Client: One isoleucine stands out at this site, touched by both a phenylalanine and a tyrosine of the binder. It lies on a helical face of an ATPase from Paenibacillus.

The target: MTKQEIVNRLLSLPKEIAVAEESLLQASMQLVSAKEVLQQKEDDLLLGNKIDGKNAEIRAAQMRQNTVSEREILTDNELNLRNEAARLGKCRDELRALQAVSSLLKGDVA

The starting minibinder, 78 residues long: MSESERERFRLGFRVFAELYAGVEDPDLRAKIRLAWQIAVREGSPADFLAYARERAGVSDEELAELERLAEEYYEARR

The two are predicted to dock like this:
Amino acid sequence: MTKQEIVNRLLSLPKEIAVAEESLLQASMQLVSAKEVLQQKEDDLLLGNKIDGKNAEIRAAQMRQNTVSEREILTDNELNLRNEAARLGKCRDELRALQAVSSLLKGDVA
Amino acid sequence: MSESERERFRLGFRVFAELYAGVEDPDLRAKIRLAWQIAVREGSPADFLAYARERAGVSDEELAELERLAEEYYEARR
Repeated sequence: MTKQEIVNRLLSLPKEIAVAEESLLQASMQLVSAKEVLQQKEDDLLLGNKIDGKNAEIRAAQMRQNTVSEREILTDNELNLRNEAARLGKCRDELRALQAVSSLLKGDVA
Repeated sequence: MSESERERFRLGFRVFAELYAGVEDPDLRAKIRLAWQIAVREGSPADFLAYARERAGVSDEELAELERLAEEYYEARR
């Protein structure tokens, strides 16, 4: 990577970090919504007497069976949140690395 | 984000989740999810069905069925 490439990347990274921060916020809101949707489905099943197994173990299995799609959405959003956090971390790590390289290059001149 | 924008996001997500749960075809489920992701990125989550045909490959017939299911969801929740 040339000095000009380092300069250009340092100038572009703050905007990319801001975009990644916004994406992380949206991923967090989607996760909250996915939890709310699952809870609403569980409440509807209980209030509608759809969970009638003879013991707690069987009732838990019934709940899992009747909430497959809602749990898929929740799991996908949990993974997406982790991915967005990792993406943001990579941008911040790159910024720190390029700042360190810039300091090293300035020191070579001095 | 404003409280109004958060409420629209919540309502859009509920419709998305209901459609996703109500459709069994895995290809259509994937298209619904893609349309939702695009709509959130574009800042229009309540209108995600508009992205379904244009950006996610949902046919006119599939879109009509999704819109019918969405209306059915709103009727059930009155």

Consultant: That is the target's Ile73. Every structure and outcome here is a computed prediction, untested by experiment. Each mutant is compared with the template, the best binder so far.

Client: Would Arg14 to Gln with Leu66 to Ala hurt binding? The binder's Arg14, in helix 1, grazes the target's Val37; Leu66, in helix 4, has no lasting contact.

Consultant: Yes, it's predicted to hurt badly. No reliable binding pose emerges. Shrinking the leucine might weaken the binder's own packing, but either mutation could be responsible.

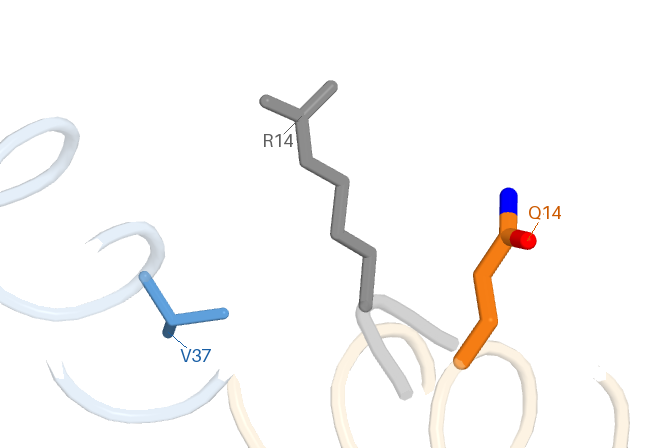
Arg14 to Gln near Val37, with the old side chain gray, the new one orange and target residues blue. Each close-up shows one of several predicted models, with close polar atoms joined by dashes; the text goes by what most predictions agree on, which may be fewer bonds.

Client: Classify the effect on binding of Arg41 to Val, at a helix 2 position without steady target contact.

Consultant: Predicted to decrease sharply, leaving the pose uncertain. Contacts don't explain it, though valine's branching suits helices poorly.

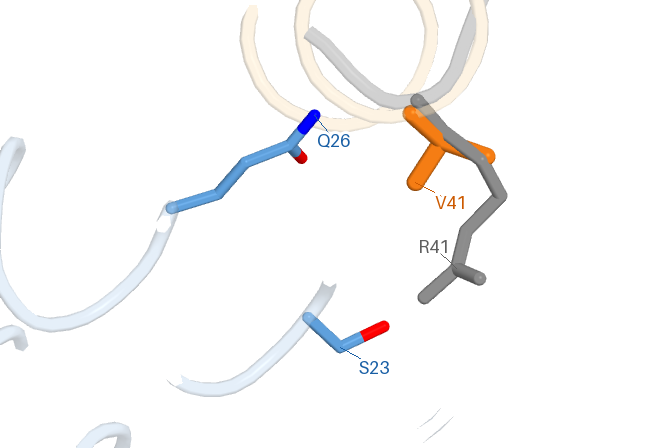
Arg41 to Val, overlaid on the template's pose near the target's Ser23 and Gln26.

Client: Does Tyr20 to Ile with Arg77 to His hold on more tightly? Tyr20, in helix 1, rests on the target's Ile73; Arg77, in helix 4, pairs with its Asp44.

Consultant: Seemingly not; the predicted grip loosens, and placement becomes unclear. Losing the ring or the salt bridge could account for that.

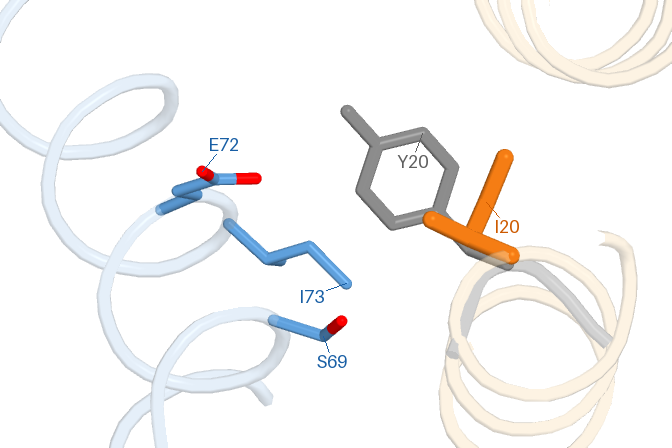
Tyr20 to Ile beside the target's Ser69, Glu72 and Ile73.

Client: Does Phe13 to Ile with Tyr20 to Trp bind less well? Both touch the target's Ile73, and Phe13, in helix 1, also covers its Gln30, Ser33, Ala34 and Val37.

Consultant: Yes, far less well in the prediction, with no dependable pose. Isoleucine may not span that patch, or tryptophan may crowd its edge.

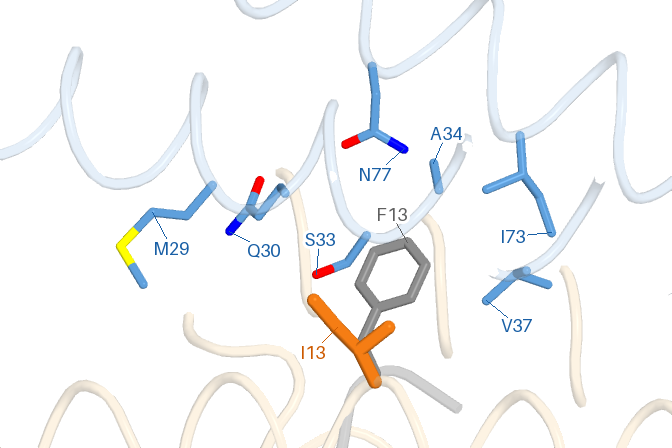
Phe13 to Ile among target residues including Gln30, Ser33, Ala34, Val37 and Ile73.

Client: Would Arg8 to Glu with Arg33 to Lys hurt? Arg8, in helix 1, makes no steady contact; Arg33, in helix 2, forms a salt bridge with the target's Asp76.

Consultant: No, it should help greatly, according to the prediction, and this becomes the template. Lys33 keeps the bridge, while Glu8 stays off the target. Glutamate might ease repulsion among the binder's arginines, but the contacts don't explain the gain or single out either mutation.

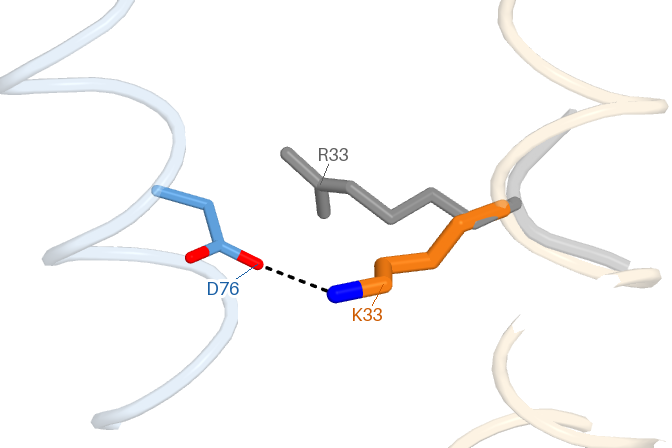
Arg33 to Lys beside the target's Asp76.

Client: How would you classify Arg14 to Asn with Arg29 to Leu? Arg14 now brushes the target's Gln40; Arg29, in helix 2, bonds to its Ser69 and Glu72.

Consultant: A large predicted decrease, without a convincing pose. Leucine offers neither Arg29's hydrogen bond nor its salt bridge, and asparagine may also unsettle helix 1.

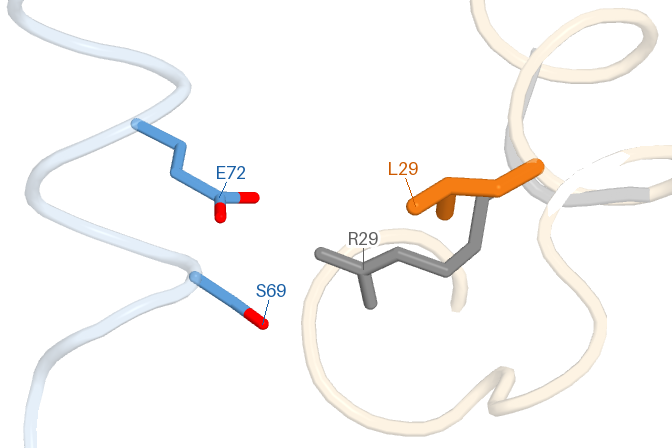
Arg29 to Leu, overlaid on the template's pose by the target's Ser69 and Glu72.

Client: Does Phe9 to Tyr grip more tightly? This helix 1 ring lies against the target's Met29 and Gln30.

Consultant: Seemingly not; modelled binding weakens. Yet Tyr9 keeps both contacts, and touches and hydrogen-bonds to the target's Gln26. The binder's Arg6 reaches Met29, and its Val40 shifts from Gln26 to Gln30. Perhaps the hydroxyl loses more by leaving water than it regains.

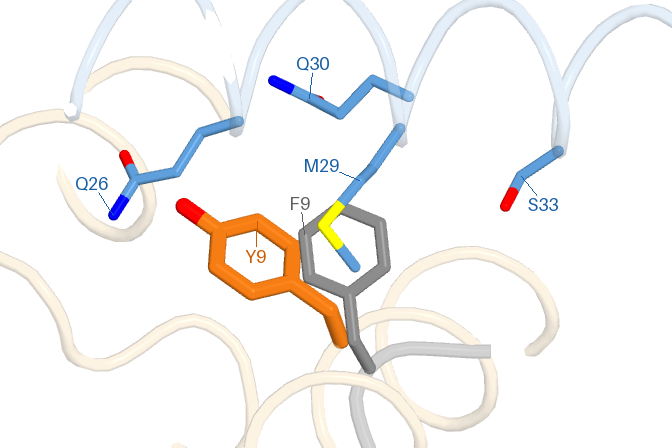
Phe9 to Tyr near the target's Gln26, Met29, Gln30 and Ser33.

Client: Is binding poorer with Phe13 to Thr and Ala21 to Val? Phe13 covers its broad patch; Ala21, in helix 1, skims the target's Ser69 and Glu70.

Consultant: Yes, it's expected to be much poorer, and the pose is unresolved. Small, polar threonine probably leaves the patch uncovered, though valine could also crowd position 21.

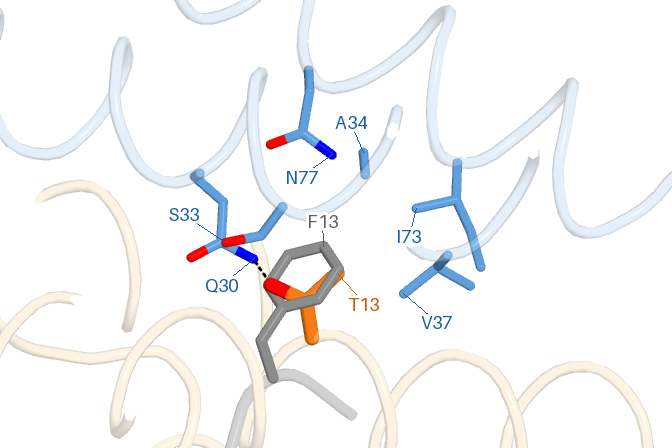
Phe13 to Thr facing target residues including Ala34, Val37 and Ile73.

Client: Would Met1 to His with Phe9 to Ile hurt? Met1, in the opening loop, touches the target's Met29; Phe9 touches Met29 and Gln30.

Consultant: Yes, severely, the prediction says, with no trustworthy placement. Both mutations alter the packing around Met29, so the blame can't be divided.

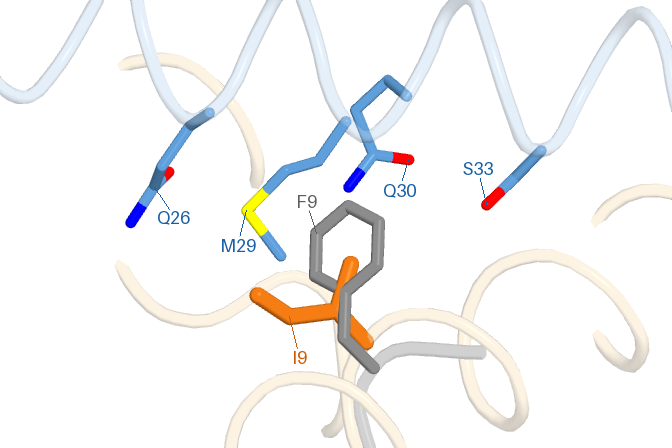
Phe9 to Ile near the target's Gln26, Met29, Gln30 and Ser33.

Client: Classify Phe16 to Ala with Tyr20 to Phe. Both helix 1 rings meet the target's Ile73, and Tyr20 now also contacts and hydrogen-bonds to its Glu72.

Consultant: Predicted binding drops steeply, and no clear pose remains. A nonpolar ring and a bonding hydroxyl disappear together; either might matter.

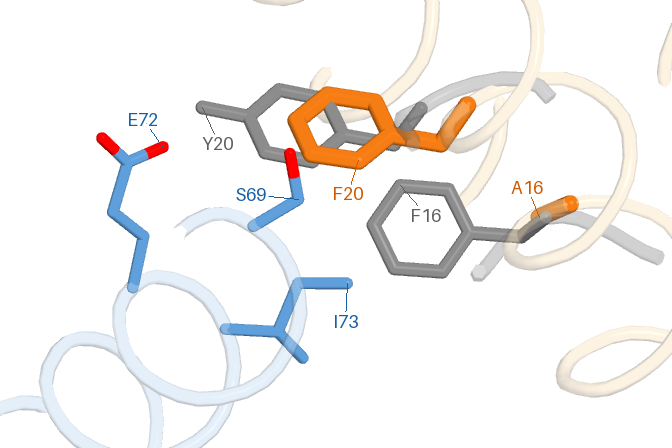
Tyr20 to Phe and Phe16 to Ala, overlaid on the template's pose near the target's Ser69, Glu72 and Ile73.

Client: Does Leu19 to Val hold more tightly? That helix 1 leucine has no regular target contact.

Consultant: Seemingly yes; predicted binding improves, making this the template. Val19 has no steady contact either, so any benefit is presumably indirect, perhaps through the binder's internal packing.

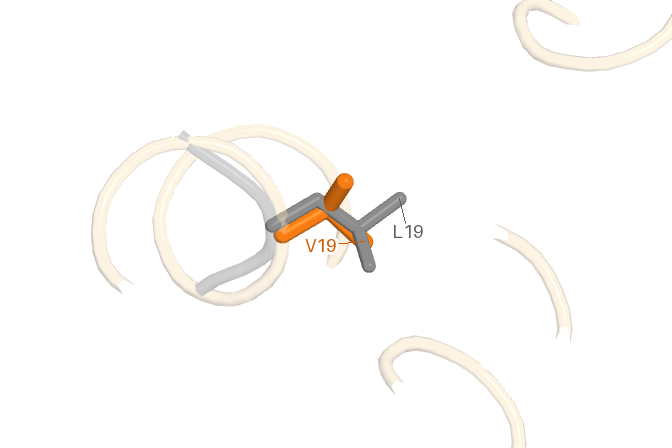
Leu19 to Val, with no target residue close enough to draw.

Client: Does Phe9 to Leu with Arg10 to Lys bind less well? Phe9 sits on the target's Met29 and Gln30; Arg10, in helix 1, pairs with its Glu36.

Consultant: No, it's predicted to bind better, and both mutations enter the template. Leu9 retains both contacts, while Lys10 gives up the bridge and just grazes the target's Ser33. The binder's Met1, Arg6 and Trp36 gain packing against Gln26, Met29 and Gln30, respectively. Leucine may let these neighbors settle closer, though its contribution isn't isolated.

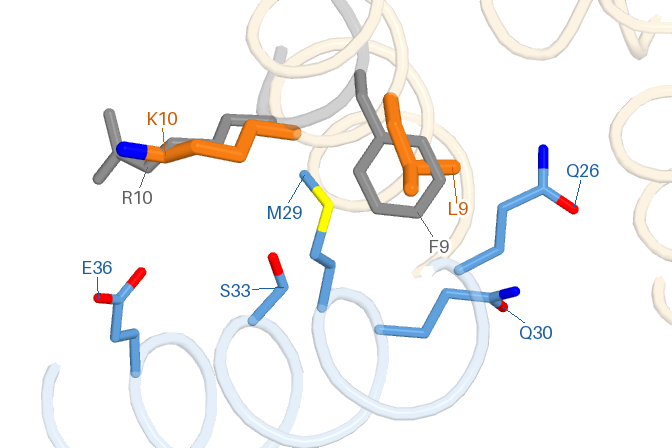
Phe9 to Leu and Arg10 to Lys near target residues including Met29, Gln30, Ser33 and Glu36.

Client: Would Arg41 to Ser hurt? The arginine still lacks a steady target partner.

Consultant: Yes, it's predicted to hurt. Ser41 finds no partner either, although the binder's Met1 gains a backbone hydrogen bond to the target's Glu22. Serine, like valine, favors helices less than arginine, so the cost may lie within the binder.

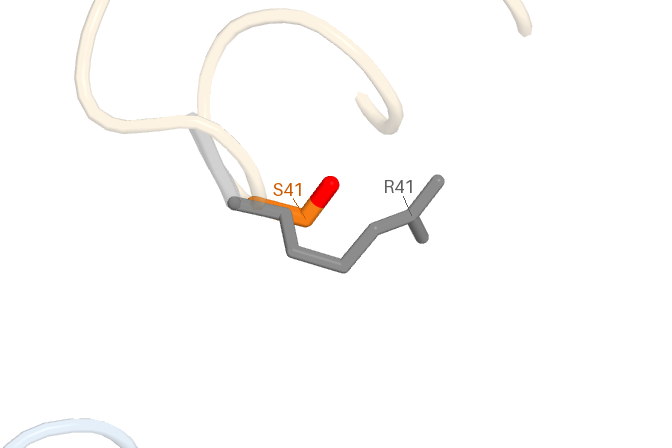
Arg41 to Ser, with no target residue within drawing range.

Client: What's your classification of Phe16 to Leu with Glu65 to Ser? Phe16 leans on the target's Ile73; Glu65, in helix 4, has no stable contact.

Consultant: Strongly decreased in the model, with the pose in doubt. Leucine may fall short of Ile73, or serine may destabilize helix 4.

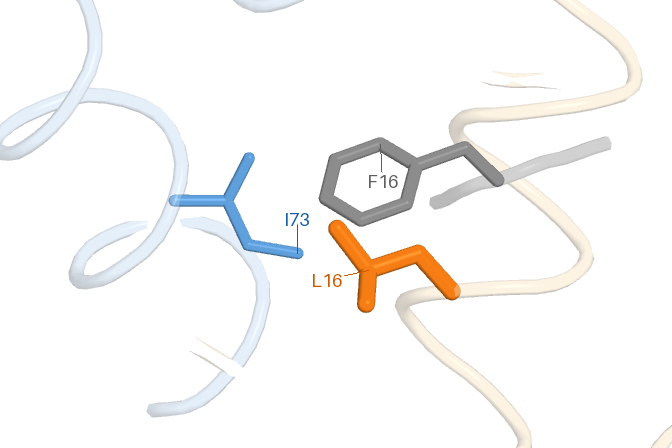
Phe16 to Leu beside the target's Ile73.

Client: Does Phe13 to Met with Ala21 to Met hold on more tightly? Phe13 still spans its patch, and Ala21 lightly touches the target's Ser69 and Glu70.

Consultant: Seemingly not; the computed grip is far looser, with no settled pose. Flexible methionine may replace the ring poorly, or be too bulky at position 21.

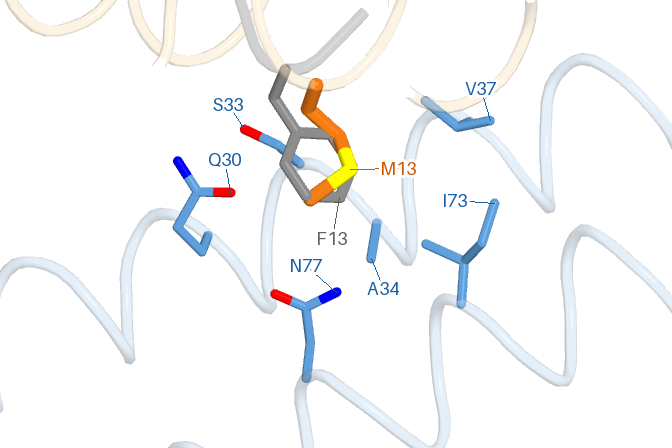
Phe13 to Met among target residues including Gln30, Val37 and Ile73.

Client: Does Phe13 to Met with Arg14 to Gln bind less well? Phe13's contacts are unchanged, and Arg14 now forms a salt bridge with the target's Glu36.

Consultant: Yes, less well by prediction. Met13 keeps the patch except for Ile73, and Gln14 loses the bridge, merely brushing Val37. The binder's Ala17 and Trp36 also lose their packing on Val37 and Gln30. Since a pose survives here, the previous mutant's larger drop may owe something to Met21.

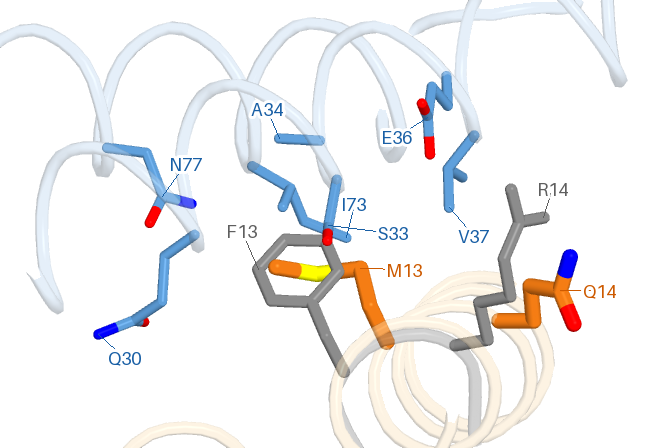
Phe13 to Met and Arg14 to Gln near target residues including Glu36, Val37 and Ile73.

Client: Would Ala17 to Trp with Arg29 to Asn hurt? Ala17, in helix 1, nestles against the target's Val37; Arg29 bonds to its Ser69 and Glu72.

Consultant: Yes, heavy damage is predicted, and no credible pose. Tryptophan probably overfills the space, while short, neutral asparagine cannot form the salt bridge.

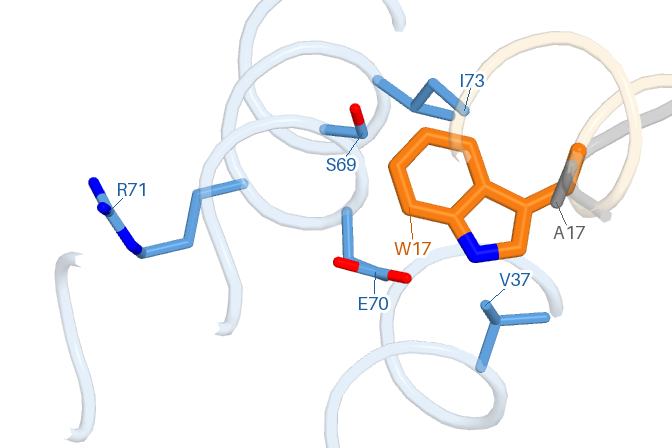
Ala17 to Trp, overlaid on the template's pose near target residues including Val37, Glu70 and Ile73.

Client: Which design is best overall?

Consultant: The one carrying Arg8 to Glu, Phe9 to Leu, Arg10 to Lys, Leu19 to Val and Arg33 to Lys. Its predicted binding far exceeds the starting design's, with a confidently modelled interface.

Its sequence: MSESEREELKLGFRVFAEVYAGVEDPDLRAKIKLAWQIAVREGSPADFLAYARERAGVSDEELAELERLAEEYYEARR

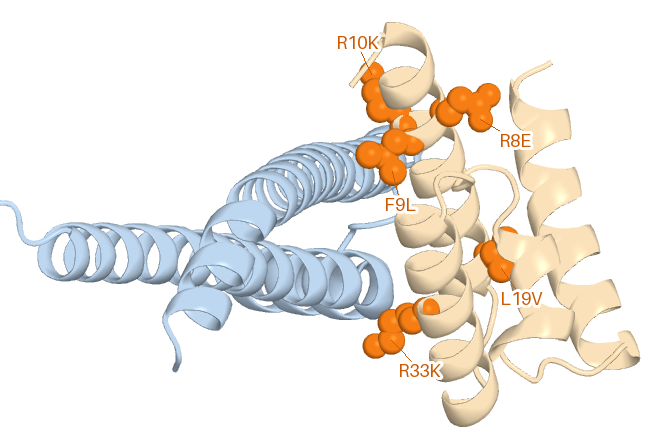
The final complex, with the target pale blue, the binder pale orange and the mutated side chains as orange spheres.

Client: What does this target want from a binder?

Consultant: The predictions favor a nonpolar center: Phe13 across the target's Gln30, Ser33, Ala34, Val37 and Ile73, rings at binder positions 16 and 20 against Ile73, and small Ala17 against Val37. The binder's Met1, Arg6 and Leu9 cover the target's Met29, and its Trp36 hydrogen-bonds to Gln30.

Around that, they favor long, positive side chains facing the target's acids: Arg14 at Glu36, Arg29 at Glu72, and Lys33 at Glu72 and Asp76, with Tyr20's hydroxyl also reaching Glu72.

They disfavor tyrosine at binder position 9, and valine or serine at 41. Replacing the central rings, enlarging Ala17 or Ala21, and neutralizing Arg14 or Arg29 also look risky, though that evidence comes only from paired mutations.